A tryptophan sits on a helix in the target site, with a glutamate one turn away and a largely nonpolar loop just beyond. The target is a glyoxalase/bleomycin resistance/dioxygenase superfamily protein from Actinomycetes, and the binder is an antibody Fv. All structures and binding outcomes here are computed predictions, not experimental measurements.

Target sequence: MRVIQVAQHAEDLQRAAEFYSWLLGVGPTAVFDPPGLLFFDLDGIRLLLERGAPRALLYLEVPDVRELAEQLQGRGVEVVAEPHVIFSHSDALLGPQGTDEWMAFIKDSEGNTVGLVSQLPALPPPMTPGA

Starting design: VH: EVQLVESGGGLVQPGRSLRLSCTASGFTFSDYDMSWVRQAPGKGLEWVAEITIKLNNYHTEYAESVKGRFTISRDDSKSIVYLQMNSLRTEDTALYYCTRLDYDKDDKYTYLRGGMDVWGKGTTVTVSS VL: DIQMTQSPSSVSASVGDRVTITCRASQSVFTRVNWYQQKPGKAPKLLIYAANKLQSGVPSRFSGSGSGTDFTLTISSLQPEDFASYFCQQSLFLTWTFGGGTKVEME

Predicted complex (target, then binder):
């Protein structure tokens, strides 16, 4: 059994299509209106946006959430929680060993909270300033 | 000032390869998605391929008619976009335009593509035996 | 692929005429339709983006309307420099498509 589709609430499908096209860097895979279905591909999983869906909390993996959050904030996207380390992976149980789990939370165009996640190598010890 | 200059067109036989180049000037090239559009003699416009910016991981898309044969790429340090055309067919004969894609900046969340706001003059590719 | 069906394929008109060109998408593209003008021997020029927004430097006699599947380009009073071919184009989906074009000719 695997996830094949996730649904997210969208009140205005055009506004959602514009927001997610920009965020994901690709356009939708299909639009059916009527009945009002907007699809994106999330690496083989269908993202369905529709008015009838309940709000979901989706966590999207991004290369570096610290860089993306700065860009999003500069473009007027509400950042609900700034990038921060949630957990350090000392083993491989929940993510790559030796990485820190960085998260930020934003509001999408439809008012949903969306998690942004990066698993980044733990930083080396800081260099001595002025050396 | 803002300018796109295509080069690399010519006469080639079917089955051969050709590489087009498009040199950009007068704007920050790395901020813009780029594309290729072609026009066969006496015909309309046909979108060929697109490449996005570094932020979008240089994602590429292709028209079905060229998928698997053409490859779009870019070199941001040189401000050049390329179109590698392999296994050329007579139906690929056209004037090839390089285009810059602008973004719709009229509302708070609108970083979506507006239109192809800058076009080069094109380079002619003729595929004939 | 999304098809963009443009009509008419040609129109004969006189200076001062109101000219309307239509474009139909095979499925909803919301407002993601652009219009281009192409004069003989020249590269296309963007006129309208996002269905109804006028590109900088384009005369106000050009206007666009529509959403979903049906779109129009209107030239309110045709000028001598407006005799050209016009193309619609959708920019929503992964692959982009142009309409077949409309040639506006002097009567």
């Amino acid at each position: 059994m695997r996830v094949i589709q996730v649904a997210q609430h969208a009140e205005d499908l055009q506004r959602a299509a514009e927001f997610y096209s920009w965020l994901l860097g690709v356009g939708p895979t299909a639009v059916f209106d009527p009945p009002g279905l907007l699809f994106f591909d999330l690496d083989g999983i269908r993202l369905l946006l529709e008015r009838g869906a309940p709000r979901a909390l989706l966590y999207l993996e991004v290369p570096d959430v610290r860089e993306l959050a700065e860009q999003l904030q500069g473009r007027g996207v509400e950042v609900v929680a700034e990038p921060h380390v949630i957990f350090s992976h000392s083993d491989a149980l929940l993510g790559p060993q030796g990485t820190d789990e960085w998260m930020a939370f934003i509001k999408d165009s439809e008012g949903n909270t969306v998690g942004l996640v990066s698993q980044l190598p733990a930083l080396p010890p800081p260099m001595t300033p002025g050396a | 000032e803002v300018q796109l200059v295509e080069s690399g067109g010519g006469l080639v036989q079917p089955g051969r390869s050709l590489r087009l180049s498009c040199t950009a000037s007068g704007f920050t090239f790395s901020d813009y998605d780029m594309s290729w559009v072609r026009q066969a003699p006496g015909k309309g416009l046909e979108w060929v391929a697109e490449i996005t910016i570094k932020l979008n991981n240089y994602h590429t898309e292709y028209a079905e008619s060229v998928k698997g044969r053409f490859t779009i790429s870019r070199d941001d340090s040189k401000s050049i976009v390329y179109l590698q055309m392999n296994s050329l067919r007579t139906e690929d004969t056209a004037l090839y335009y390089c285009t810059r894609l602008d973004y719709d900046k009229d509302d708070k969340y609108t970083y979506l593509r507006g239109g192809m706001d800058v076009w080069g003059k094109g380079t002619t590719v003729t595929v004939s035996s | 692929d999304i098809q963009m069906t443009q009509s008419p394929s040609s129109v004969s008109a006189s200076v001062g005429d109101r000219v309307t060109i239509t474009c139909r998408a095979s499925q909803s593209v919301f407002t993601r339709v652009n219009w281009y003008q192409q004069k003989p021997g020249k590269a296309p020029k963007l006129l309208i983006y996002a269905a109804n927004k006028l590109q900088s430097g384009v005369p106000s006699r050009f206007s666009g309307s529509g959403s979903g599947t049906d779109f129009t380009l209107t030239i309110s009073s045709l000028q001598p420099e407006d005799f050209a071919s016009y193309f619609c184009q959708q920019s929503l989906f992964l692959t982009w498509t142009f309409g077949g074009g409309t040639k506006v000719e002097m009567e």

Binder residues are marked VH or VL and numbered sequentially along each chain; unmarked residues belong to the target. Initially, VH Tyr111 rests against that tryptophan, Trp22, while VL Arg32 pairs with the glutamate, Glu18, and CDR-L3 lies along Val26 to Val31. Each step mutates the reference, the best design so far, and is compared with it.

## Step 1: CDR-L3

What does VL p.Phe93Pro/p.Leu94Phe do?

Prediction: The variant is a poorer predicted binder and is dropped. In the reference, VL Phe93 covers Pro28 to Val31, and VL Leu94 meets Val26 and Gly27. The variant cannot be placed reliably. Proline may distort the loop, or the new phenylalanine may crowd it.

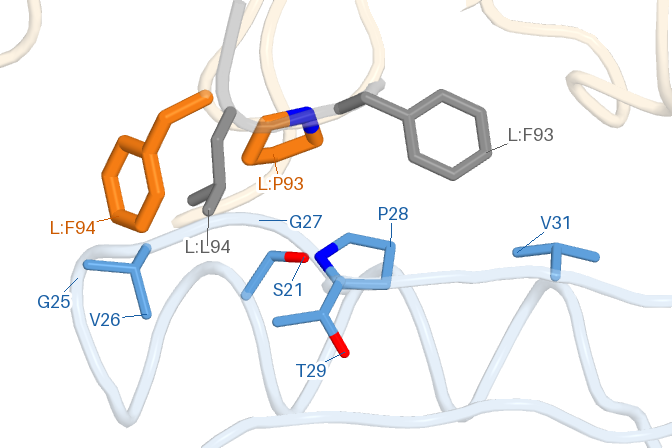
VL p.Phe93Pro/p.Leu94Phe is overlaid on the earlier pose near Val26, Pro28 and Val31, with old side chains gray, new ones orange and target residues blue. The close-ups each come from a single predicted structure, whose polar contacts are dashed; some don't hold up in repeat predictions, and the text doesn't count them.

## Step 2: CDR-H3

How does VH p.Tyr111Leu fare?

Prediction: It gives a poorer predicted binder, so the reference stays. The tyrosine lies against Trp22, and with leucine no dependable pose emerges. In this design, that aromatic contact may help anchor VH.

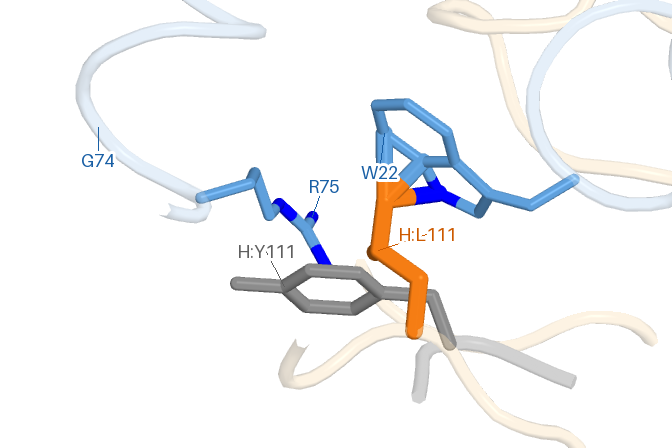
VH p.Tyr111Leu is shown with Trp22, Gly74 and Arg75.

## Step 3: CDR-H1

What follows from VH p.Asp33Trp?

Prediction: This is a better predicted binder and becomes the reference. The aspartate has no lasting target contact, whereas tryptophan just reaches Ser21 and Trp22. Its large ring plausibly fills space beside the helix, though the contact is light. Elsewhere, VL Phe93 loses touch with Thr29.

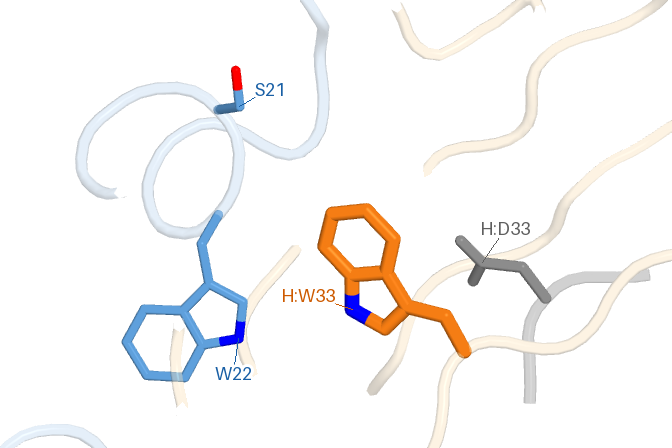
VH p.Asp33Trp is shown with Ser21 and Trp22.

## Step 4: CDR-H2 and CDR-L1

What happens with VH p.Asn56Ser/VL p.Gln27Ile?

Prediction: A much poorer predicted binder results, and neither mutation is kept. VH Asn56 hydrogen-bonds to the Trp22 backbone and touches Gly25, while VL Gln27 bonds to the Val31 backbone. The variant's placement is uncertain. Serine may be too short and isoleucine's side chain cannot hydrogen-bond, but their effects cannot be separated.

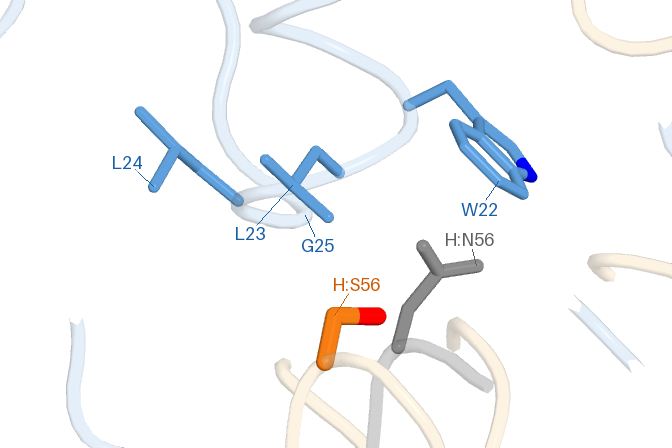
VH p.Asn56Ser appears beside Trp22 to Gly25.

## Step 5: CDR-H1 and CDR-L3

How does VH p.Trp33Ser/VL p.Leu94Ile compare?

Prediction: It is a much poorer predicted binder and is discarded. No reliable pose shows the new contacts. Serine removes the ring near Ser21 and Trp22, and isoleucine reshapes the side chain facing Val26 and Gly27. Either could be responsible.

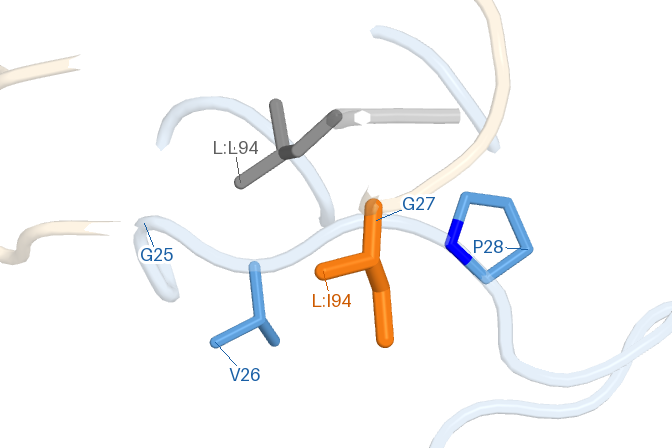
VL p.Leu94Ile is overlaid on the earlier pose beside Gly25 to Pro28.

## Step 6: CDR-H1

What is the effect of VH p.Asp31Tyr?

Prediction: The mutant is a much poorer predicted binder, leaving the reference unchanged. VH Asp31 hydrogen-bonds to Arg75 through its backbone, which tyrosine could also do, so that contact alone does not explain why the pose becomes uncertain. Added bulk or lost negative charge near the arginine may matter.

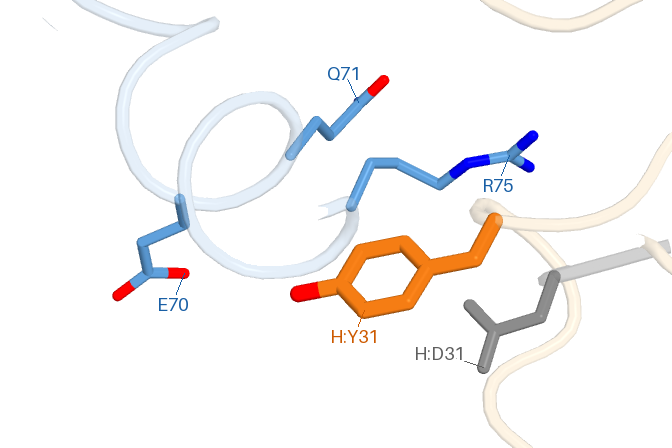
VH p.Asp31Tyr is shown with Glu70, Gln71 and Arg75.

## Step 7: CDR-H3 and CDR-L3

What comes of VH p.Tyr109Asn/VL p.Phe93Trp?

Prediction: The pair makes a much poorer predicted binder and is dropped. VH Tyr109 has no persistent target contact, while VL Phe93 sits against Pro28 and Val31. The variant has no trustworthy placement. Tryptophan might be too large there, although an effect of asparagine on CDR-H3 is also possible.

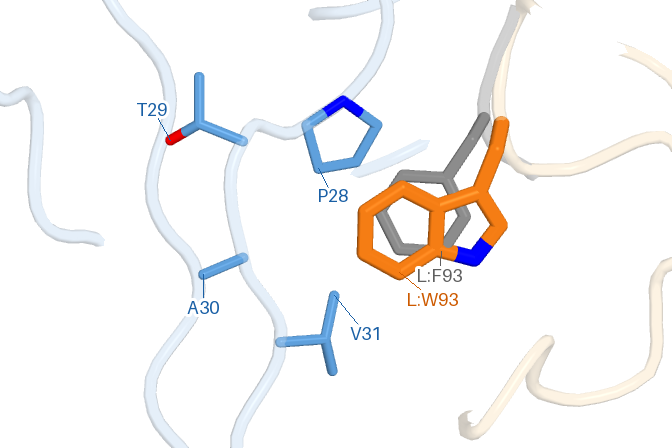
VL p.Phe93Trp appears beside Pro28 to Val31.

## Step 8: CDR-H1 and CDR-H3

How does VH p.Trp33Ser/p.Arg113Lys fare?

Prediction: This is a much poorer predicted binder, and the reference stands. VH Trp33 grazes Ser21 and Trp22, and VH Arg113 hydrogen-bonds to Ser21; the variant's contacts are unresolved. Lysine keeps the charge but changes the bonding geometry. Sharing the serine mutation with step 5 suggests that the ring matters, though neither step isolates it.

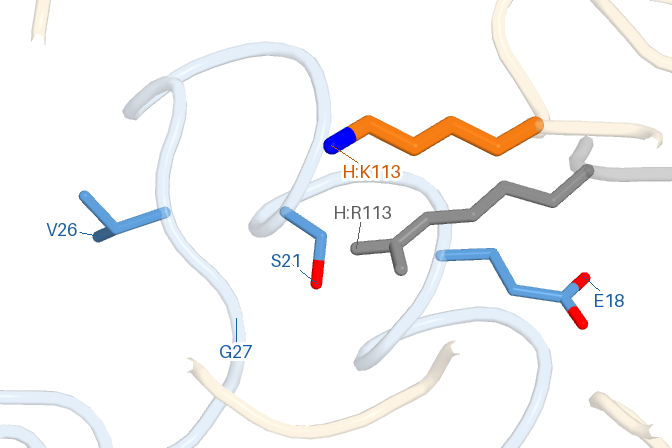
VH p.Arg113Lys is shown with Glu18, Ser21, Val26 and Gly27.

## Step 9: CDR-L1

What does VL p.Thr31Asn do?

Prediction: It is a comparable predicted binder and is not adopted. Both side chains touch and hydrogen-bond to Gln14, which may explain the tolerance. A backbone bond to Gln14 disappears, while VH Tyr111 gains contact with Val77.

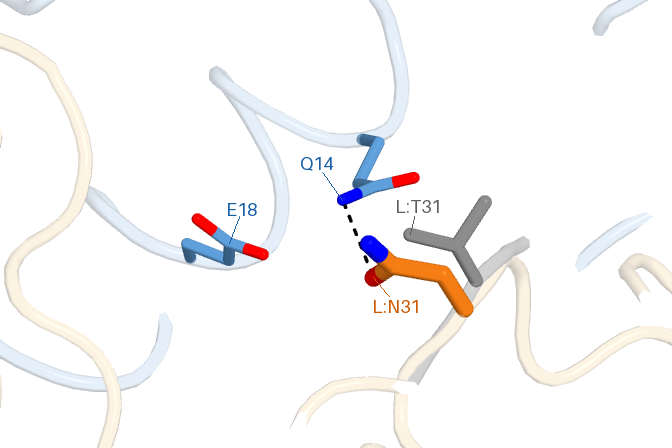
VL p.Thr31Asn is shown with Gln14 and Glu18.

## Step 10: CDR-H2 and CDR-H3

What happens with VH p.Asn56Gln/p.Tyr109Leu?

Prediction: The result is a better predicted binder, and both mutations carry forward. VH Gln56 keeps the bond to the Trp22 backbone and the Gly25 contact, and now also leans against Trp22. Neither residue at VH 109 contacts the target consistently here. The longer amide is a plausible contributor, but it is not tested alone.

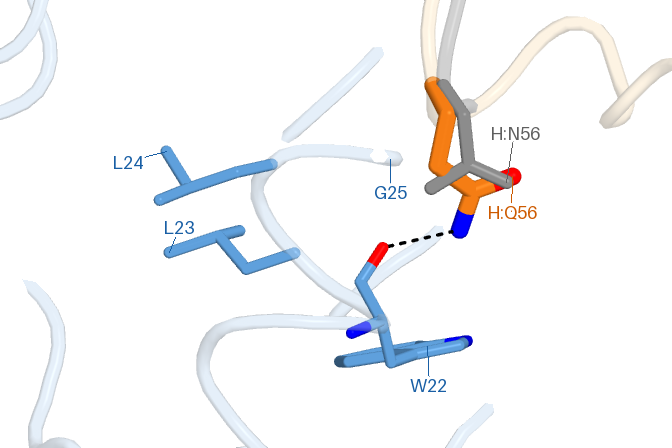
VH p.Asn56Gln appears beside Trp22 to Gly25.

## Step 11: CDR-L3

How does VL p.Phe93Tyr/p.Leu94Arg compare?

Prediction: It is a poorer predicted binder and is set aside. Tyrosine preserves the contacts with Pro28, Ala30 and Val31, but arginine holds only Val26 and loses Gly27. VH Leu55 also loses Leu72, and VH His59 loses Gly25. A charge may suit this nonpolar loop less well, though tyrosine could contribute.

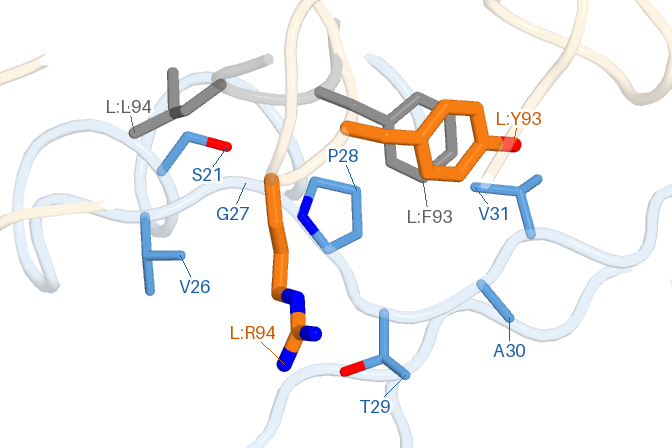
VL p.Phe93Tyr/p.Leu94Arg is shown with Ser21 and Val26 to Val31.

## Step 12: CDR-H2

What follows from VH p.Lys54Pro/p.Gln56Ile?

Prediction: The variant is a much poorer predicted binder and is not kept. VH Lys54 forms a salt bridge with Glu67, and VH Gln56 bonds to the Trp22 backbone. Neither new side chain can do the same, and no convincing pose is found. Either loss, or proline's constraint on the loop, may be the cause.

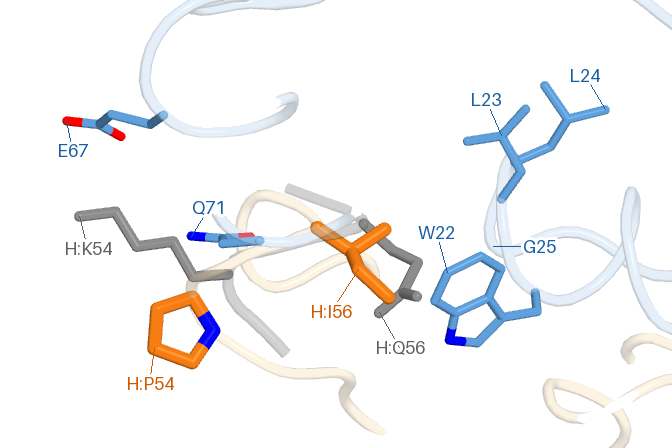
VH p.Lys54Pro/p.Gln56Ile is overlaid on the earlier pose near Trp22, Gly25, Glu67 and Gln71.

## Step 13: CDR-H2 and CDR-H3

What comes of VH p.Leu55Val/p.Tyr111Leu?

Prediction: Together they give a better predicted binder, the new reference. Valine retains Trp22, Leu68 and Gln71, trades Leu72 for Glu67, and loses a backbone bond to Gln71. VH 111 keeps Phe19 and shifts from Trp22 to Glu18. New hydrogen bonds join VH Asp31 to Gln71 and VH Tyr103 to Trp22, and VH Lys54 settles against Glu67, although VH His59 leaves Gly25.

The smaller side chains may let VH seat differently. Since VH p.Tyr111Leu alone is unfavorable in step 2, either its effect depends on its surroundings or valine outweighs its cost.

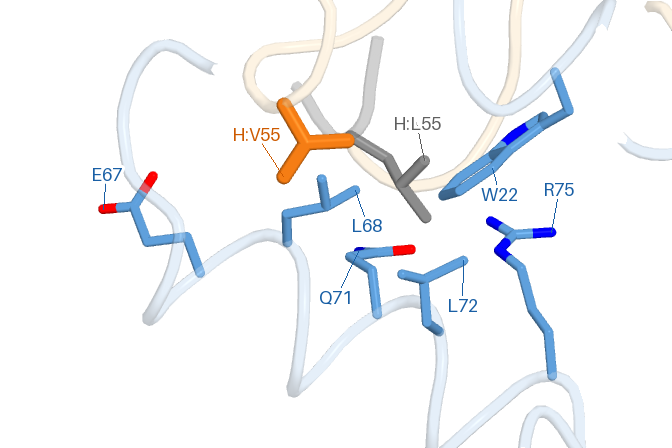
VH p.Leu55Val is shown with Trp22, Glu67, Leu68, Gln71 and Leu72.

## Step 14: CDR-L1

What is the effect of VL p.Gln27Glu?

Prediction: It yields a poorer predicted binder, so glutamine stays. Glutamine brushes Val31, while glutamate finds no stable partner. Farther away, VH Tyr103 loses its Trp22 bond, VH Leu109 leaves target Ser109, and VH Leu111 moves from Glu18 to Trp22 and Arg75. The cost may lie in this wider rearrangement.

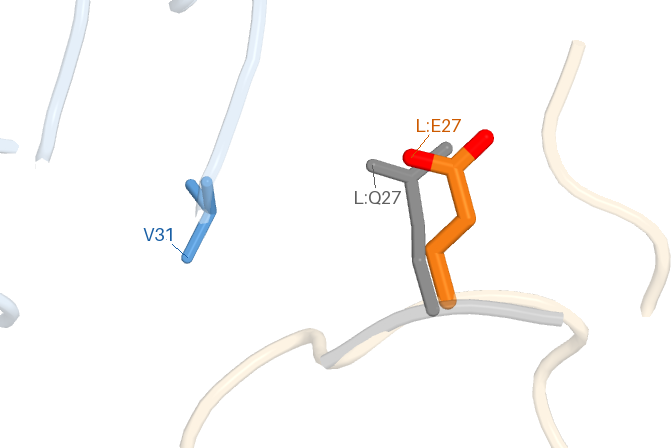
VL p.Gln27Glu appears beside Val31.

## Step 15: CDR-H3

How does VH p.Thr110Pro fare?

Prediction: The mutant is a poorer predicted binder and is dropped. Threonine rests against Arg75, and their backbones share a hydrogen bond. Proline only skims Phe19, Arg75 and Val77. Its rigid ring and missing backbone NH probably account for the lost bond.

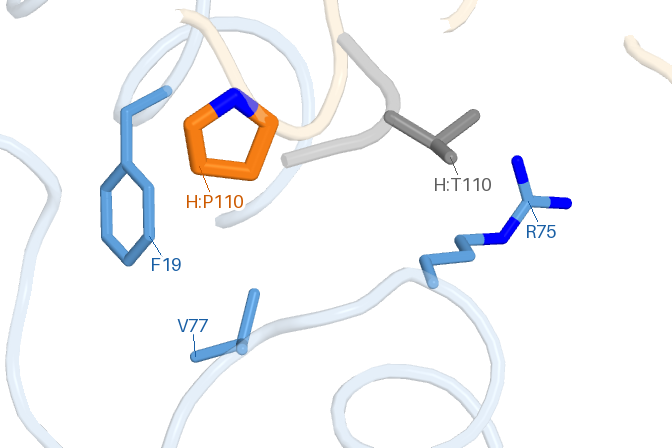
VH p.Thr110Pro is shown with Phe19, Arg75 and Val77.

## The final design

The best design comes from step 13 and carries VH p.Asp33Trp/p.Leu55Val/p.Asn56Gln/p.Tyr109Leu/p.Tyr111Leu, with VL unchanged. It is a much better predicted binder than the start, and its interface is modelled with confidence.

Final sequence: VH: EVQLVESGGGLVQPGRSLRLSCTASGFTFSDYWMSWVRQAPGKGLEWVAEITIKVQNYHTEYAESVKGRFTISRDDSKSIVYLQMNSLRTEDTALYYCTRLDYDKDDKLTLLRGGMDVWGKGTTVTVSS VL: DIQMTQSPSSVSASVGDRVTITCRASQSVFTRVNWYQQKPGKAPKLLIYAANKLQSGVPSRFSGSGSGTDFTLTISSLQPEDFASYFCQQSLFLTWTFGGGTKVEME

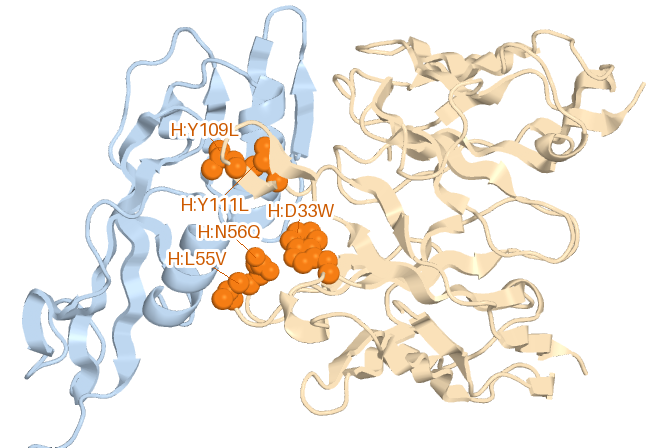
The final complex shows the target in pale blue and the binder in pale orange, with side chains that differ from the start as orange spheres.

## What this target wants

The predictions favor surrounding Trp22 with aromatic and aliphatic side chains: VH Trp33, Val55, Tyr103 and Leu112. An amide at VH 56 bonds to its backbone. VH Leu111 covers Glu18 and Phe19, and in the final model VH Leu109 reaches Gly76, Val77 and Ser109. Of the retained mutations, only VH p.Asp33Trp shows a predicted benefit in isolation.

Around this core, they favor positive charges at VH Arg113 and VL Arg32 for Glu18, and at VH Lys54 for Glu67. VH Asp31 and VH Thr110 hold Arg75 through backbone bonds, and a small polar residue at VL 31 serves Gln14. The stretch from Val26 to Val31 suits nonpolar partners, with phenylalanine at VL 30 and 93 and leucine at VL 92 and 94.

The predictions argue against tyrosine at VH 31, proline at VH 110 and glutamate at VL 27. With less certainty, because the mutations come in pairs, they also discourage shrinking VH Trp33 to serine, removing the amide at VH 56, and replacing VH Lys54, VL Phe93 or VL Leu94.